Antibody Fv design against an MmcQ/YjbR family DNA-binding protein

The target is an MmcQ/YjbR family DNA-binding protein: MSYEQVISKIVREEGVEHSTMMSTPCIRYKGQFMSMMFDRENALIIKVSADRVNELIAQGRGLEFNFTKKRFKEWVLIPLDYEADYESYIYEALEYAKTKA

Starting Fv, numbered sequentially along each chain: VH: QVQLVQSGAEVKKPGSSVKVSCKASGGSFSKGLVSWVRQAPGQGLEYLGWINPYYGTAKYNEKFKGRVTITADKSTSTAYMELSSLRSEDTAVYYCARHIPETKGTKKDEYYWGQGTMVTVSS VL: DVVMTQSPLSLPVTLGQPASISCRSSQSLLDSSGNNNLYWFQQRPGQSPRRLIYKASNRDSGVPDRFSGSGSGTDFTLKISRVEAEDVGVYYCMQILPIEWTFGQGTKLEIK

Folding the sequences together gives this model.
């Protein structure tokens, strides 16, 4: 599913809401950042554990987010080539956000 | 049909560098990983590192202490491995391999090897 | 460091008989998605390696069904139900955890 298709579905989940991150549309669970599209790289950002980020990178599914001076160890980029899996990744981000809330 | 074609054999002196190329044909070059593995004569397989060609992000086996550099050129669908400060124990066949992970859309996990490149380090 | 230990290192087998190769990891290879990041490769004499099994038990395309992988966590097995002459070669297990990637020592399969 595309990001937009997943968003239309997942915002029906309790505590999931439309929001912004640095003026970019995103979704949050009870204030915890979950996911957004990173249009510059045509890729999805999800927030998951640092270990899961490293797994996704080592599996060739994810890319390190390195577009700022400060490292975001819990952010991973998922290229559009993996759009078929976006629903699964965004629900992973929801489950992770629940552990933070 | 995916193929990986590597550059030809090289003979090098200790202390020099070698750069091996790996050209991919067929399929998307930016998806998945390209890995580099070596095999010394009569020995097993040893990882050097991998690159994600999408950004050119690479990770390395710490054993090589910064002597290995892995790069990719998307415009030519070619990955490169450069090993510097060569020693006689670096004599090996160097392989590239490509992993394209399964997705729900493709349901196909793919792993391909190049033909290997013999690098001989001798004085 | 993750240590991958294969047993046996040399495996002479009579044609048509079963063969079994063990691979043990010093750490669990189970990831957060429940997949075992353990792979099996075959290297025939004079050839590049070929992947046989991915994620411990999934047979690669074109691999004969006499090859099977099993195990979880730290203990894994590659089985050949009936050895054929073309199965001669060296078999490697490999792990790909984010911190460290390693191959086992290899198991040389020979026909008696």

All structures and binding effects here are computed, not measured.

1. Modelling places VH G105E far below the starting design. The CDR-H3 glycine only grazes target Ala84, and with glutamate no reliable binding pose emerges. The loop may need glycine's small size or backbone freedom.

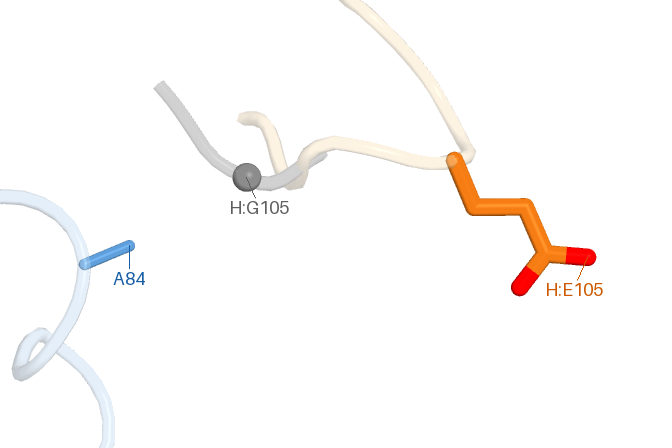
VH G105E laid onto the earlier pose near target Ala84, with the old residue gray, the new one orange and the target blue. In every panel, a dashed line is a polar contact in that particular model; the description keeps to bonds found in a majority of the models.

2. Next come VH K104S and Y111F with VL S33D and P98N. Predicted affinity: much worse. VL Ser33 had hydrogen-bonded to target Arg52, and VL Pro98 had rested against target Asn54, Glu55 and Ala58. The new pose is too uncertain to show which substitution does the harm.

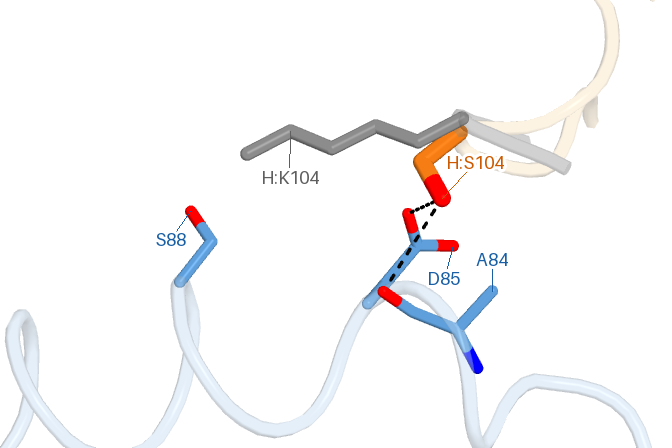
VH K104S with target Ala84, Asp85 and Ser88.

3. According to the prediction, the VH N52W, K104A, G105E and Y111F variant binds far worse than the starting design. It finds no dependable pose. Tryptophan may crowd target Leu63, which VH Asn52 touches, but G105E already causes a large loss alone.

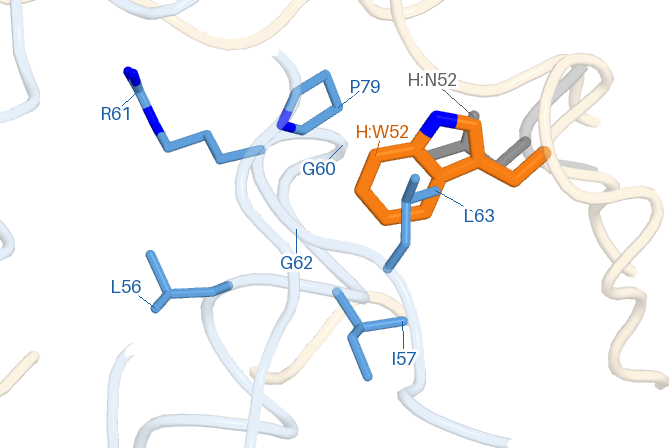
VH N52W laid onto the earlier pose near target Ile57, Leu63 and Pro79.

4. With the starting design as the baseline, VH K31D, Y54F and Y55K plus VL S32R sharply lower predicted affinity. The pose is unresolved. Plausible liabilities include an aspartate facing target Asp81 and a lysine among hydrophobic target Leu63, Phe67 and Leu77.

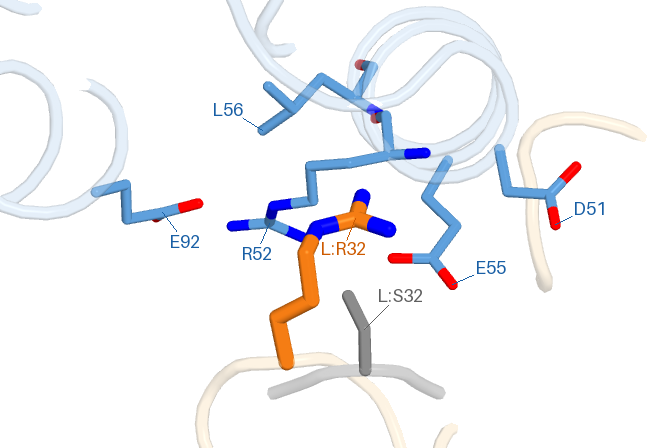
VL S32R laid onto the earlier pose near target Arg52, Glu55 and Glu92.

5. The VH Y54M variant is expected to bind much less tightly than the starting design. The CDR-H2 tyrosine hydrogen-bonds to the backbone of target Glu41 and lies against target Leu63 and Pro79. Methionine has neither ring nor hydroxyl, which may explain why no clear pose remains.

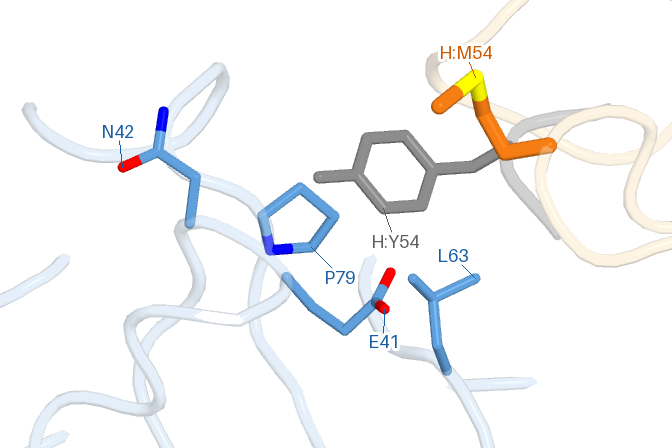
VH Y54M laid onto the earlier pose near target Glu41, Leu63 and Pro79.

6. Modelling puts VH E102D, T103H and K104N with VL S32R far below the starting design. The original CDR-H3 stretch meets target Arg61, Tyr82 and Asp85, while VL Ser32 hydrogen-bonds to target Glu55. Without a trustworthy new pose, the cause stays open.

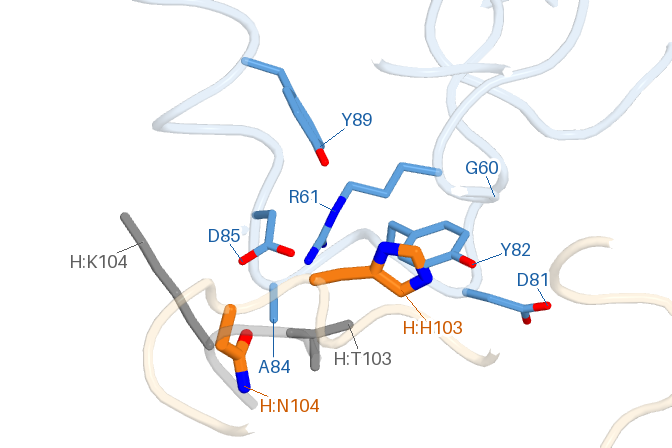
VH T103H and K104N laid onto the earlier pose near target Arg61, Tyr82 and Asp85.

7. This variant combines VH Y54I, H99R, E102F and K104T. Predicted affinity: greatly reduced. No convincing complex forms. Losing VH Tyr54 could be enough, judging by variant 5, though the CDR-H3 substitutions near target Gln59, Arg61 and Asp85 may contribute.

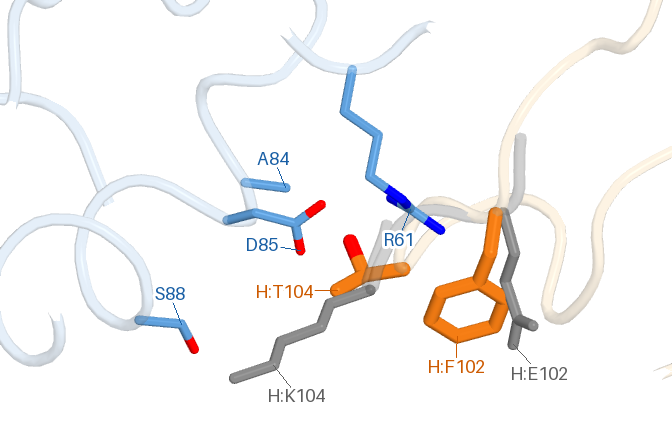
VH K104T and E102F laid onto the earlier pose near target Arg61, Ala84 and Asp85.

8. According to the prediction, VH Y55F binds far better than the starting design. Without its hydroxyl, the CDR-H2 ring keeps target Leu63 and Leu77 and trades Glu41 and Phe67 for Ala43, Gly62 and Pro79. A wholly nonpolar ring probably seats better on this hydrophobic patch. Neighbouring VH Tyr54 also gains a hydrogen bond to the backbone of target Asn42. The substitution is carried forward.

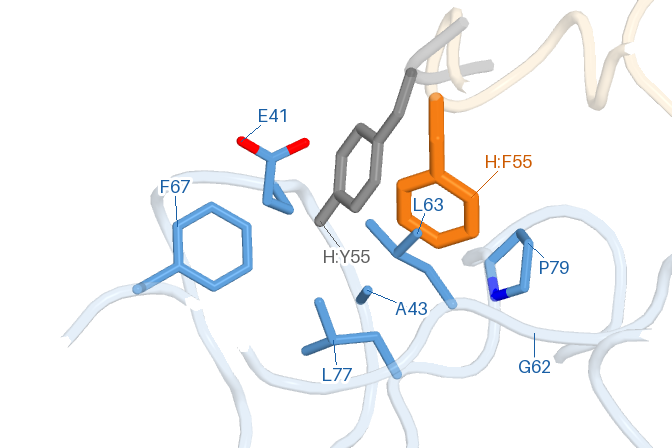
VH Y55F with target Ala43, Gly62, Leu63, Leu77 and Pro79.

9. Against the best design so far, VH G105P sharply lowers predicted affinity. Proline makes no lasting contact, while VH Pro101 loses target Arg61 and VH Phe55 loses target Ala43. Together with variant 1, this suggests that glycine permits a loop shape the interface relies on.

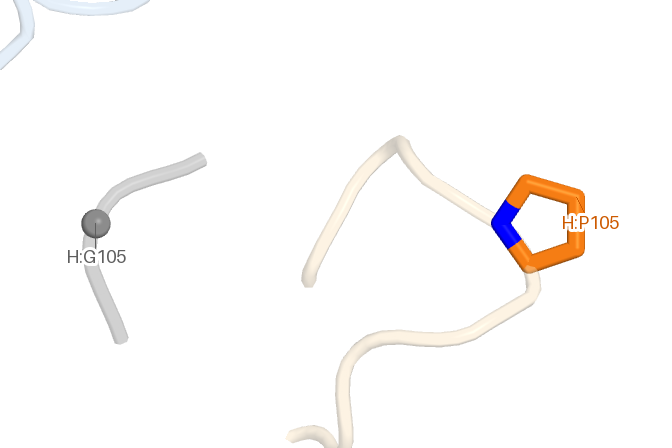
VH G105P, with the earlier binder laid onto the new pose and no target residue close enough to draw.

10. Modelling places VH H99F with VL S33K, P98T and I99E above the best design so far. VH Phe99 rests against target Gln59, which histidine only grazed. VL Lys33 trades serine's hydrogen bond to target Arg52 for a salt bridge with target Glu92, though it stays near the like-charged arginine. In CDR-L3, Thr98 remains peripheral and Glu99 gains contact with target Ile57 and Ala58. VL Asn37 and Trp101 add hydrogen bonds to the same target helix. All four substitutions are kept, and none can be credited alone.

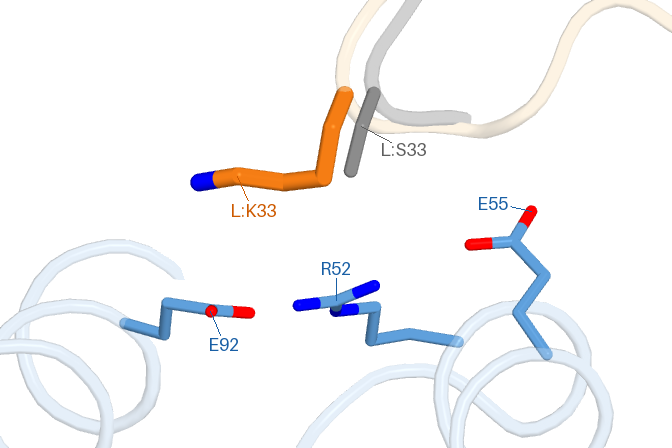
VL S33K with target Arg52, Glu55 and Glu92.

11. The next substitution is VL E99N. Predicted affinity: about unchanged. Asparagine replaces packing against target Ile57 and Ala58 with a hydrogen bond to the Ala58 backbone, so the negative charge seems dispensable. The design retains glutamate.

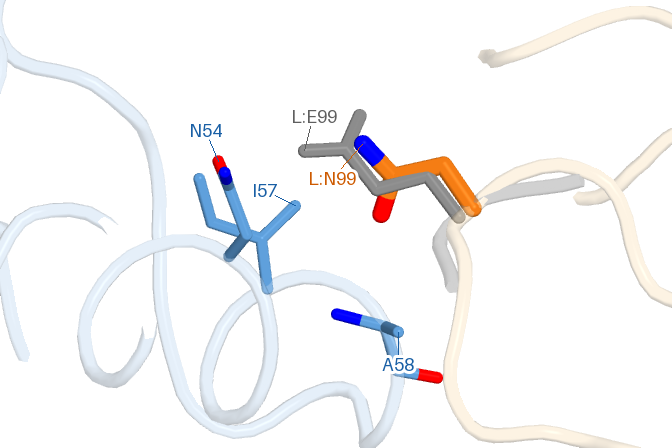
VL E99N with target Asn54, Ile57 and Ala58.

12. According to the prediction, VH P101E binds worse than the best design so far. A backbone hydrogen bond to target Arg61 replaces proline's packing against Arg61 and Tyr82. VH Glu102, Thr103 and Lys104 each lose an interaction, suggesting that proline holds CDR-H3 in position.

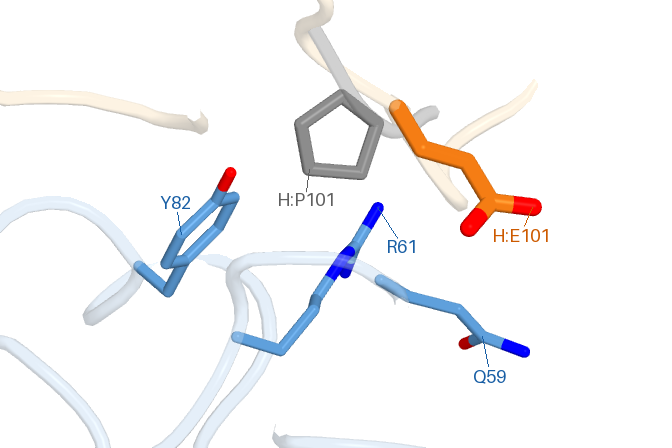
VH P101E with target Gln59, Arg61 and Tyr82.

13. Relative to the best design so far, VH K31G, F55Y and K104P with VL E99G greatly lower predicted affinity. No reliable pose remains. Restoring the hydroxyl at VH 55 reverses a favourable change, and proline may disrupt the backbone bond from VH 104 to target Asp85, but neither effect is isolated here.

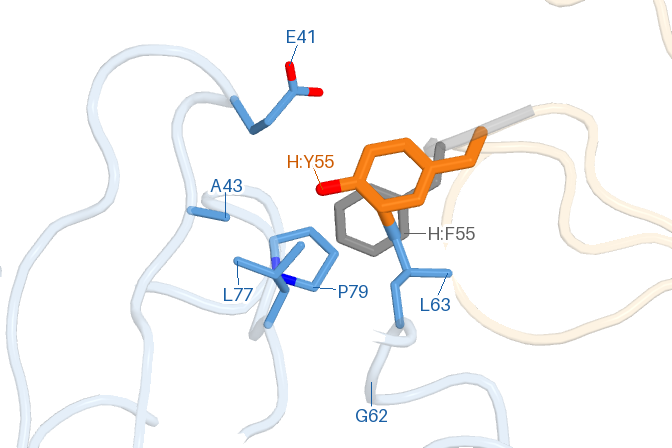
VH F55Y with target Ala43, Leu63, Leu77 and Pro79.

14. The VH K104A variant is expected to bind about as well as the best design so far. Alanine preserves both the contact with target Ala84 and the backbone hydrogen bond to target Asp85, so the long charged side chain appears unnecessary. Lysine stays in the design.

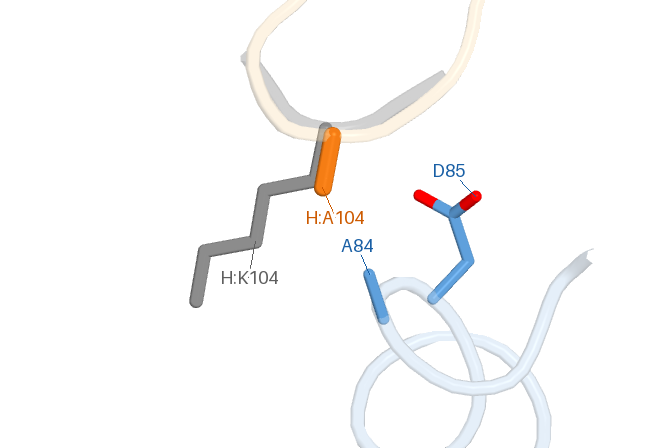
VH K104A with target Ala84 and Asp85.

15. Modelling ranks VL D31Y far below the best design so far. Tyrosine removes a like-charge pairing between CDR-L1 and target Glu55, yet VL Asn37 and Trp101 lose their hydrogen bonds to target Gln59 and Ala58. The bulky ring may unsettle the light chain's fit along this helix.

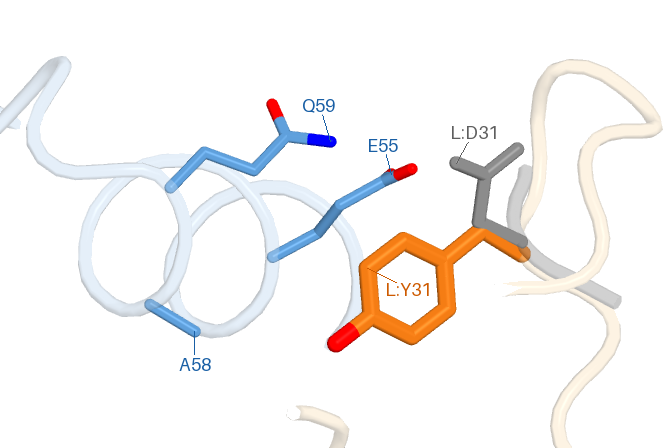
VL D31Y with target Glu55, Ala58 and Gln59.

16. Here VH K31N, Y54F and F55H accompany VL S32F. Predicted affinity: much worse. VH Phe54 lacks tyrosine's hydrogen bonds to the backbone of target Asn42 and Leu80. VH His55 bonds to target Glu41 but leaves most of the hydrophobic patch, and VL Phe32 loses serine's side-chain bond to target Glu55. Any of these could contribute.

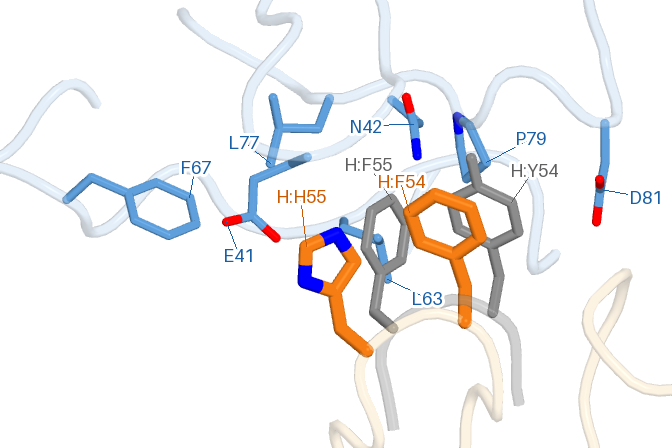
VH F55H and Y54F with target Glu41, Asn42, Leu63 and Pro79.

17. According to the prediction, VH F55R binds far worse than the best design so far. The pose changes, with arginine forming salt bridges to target Glu4 and Asp39. These apparently cannot make up for phenylalanine's fit against target Leu63, Leu77 and Pro79.

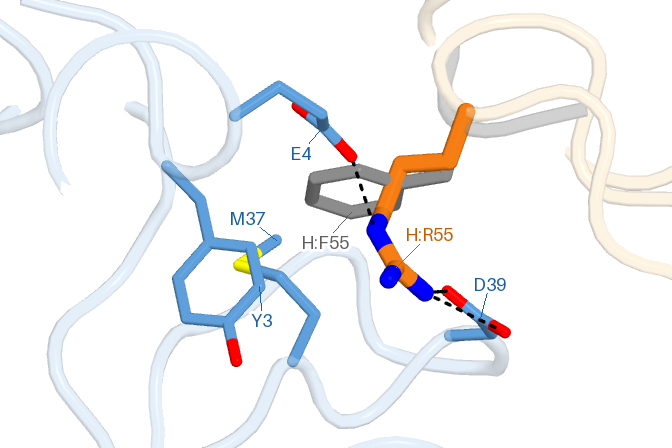
VH F55R near target Glu4, Met37 and Asp39, with the earlier binder laid onto the new pose.

18. With the best design so far as the baseline, VH K31G lowers predicted affinity. The CDR-H1 lysine lies against target Asp81, whereas glycine only brushes Asp81 and Tyr82. Lost packing or a looser loop may account for the drop.

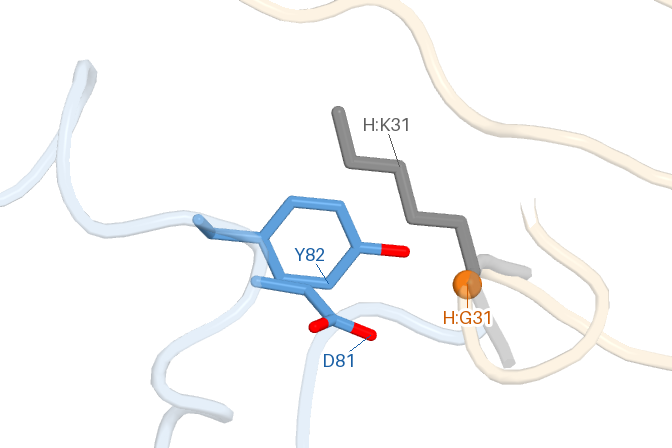
VH K31G with target Asp81 and Tyr82.

The best design overall is variant 10, carrying VH Y55F and H99F with VL S33K, P98T and I99E. Its interface is confidently modelled, and it is predicted to bind far better than the starting design.

Final Fv: VH: QVQLVQSGAEVKKPGSSVKVSCKASGGSFSKGLVSWVRQAPGQGLEYLGWINPYFGTAKYNEKFKGRVTITADKSTSTAYMELSSLRSEDTAVYYCARFIPETKGTKKDEYYWGQGTMVTVSS VL: DVVMTQSPLSLPVTLGQPASISCRSSQSLLDSKGNNNLYWFQQRPGQSPRRLIYKASNRDSGVPDRFSGSGSGTDFTLKISRVEAEDVGVYYCMQILTEEWTFGQGTKLEIK

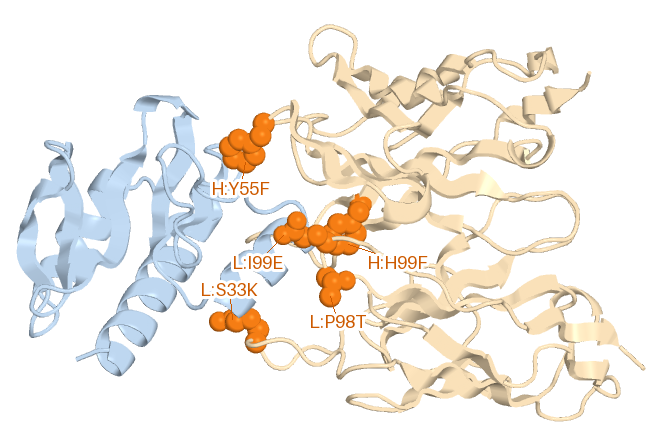
The final complex, with the target pale blue, the binder pale orange and the substituted side chains as orange spheres.

The predictions most clearly favor phenylalanine at VH 55, against target Ala43, Gly62, Leu63, Leu77 and Pro79. Beside it they favor VH Tyr54, which both packs and hydrogen-bonds to the target backbone. CDR-H3 appears to depend on shape, supplied by Pro101 and Gly105, while VH 31 does better with lysine than glycine against target Asp81.

Along the target helix from Arg52 to Gln59, the predictions favor compact VL Asp31 over tyrosine, with the hydrogen bonds from VL Ser32, Asn37 and Trp101 intact. VH Phe99 and VL Lys33, Thr98 and Glu99 help as a group. There is some freedom at VH 104, which accepts alanine, and VL 99, which accepts asparagine. The predictions argue against polar or charged groups at VH 55, replacing VH Tyr54, Pro101 or Gly105, and adding bulk at VL 31, even where that removes an apparent charge conflict.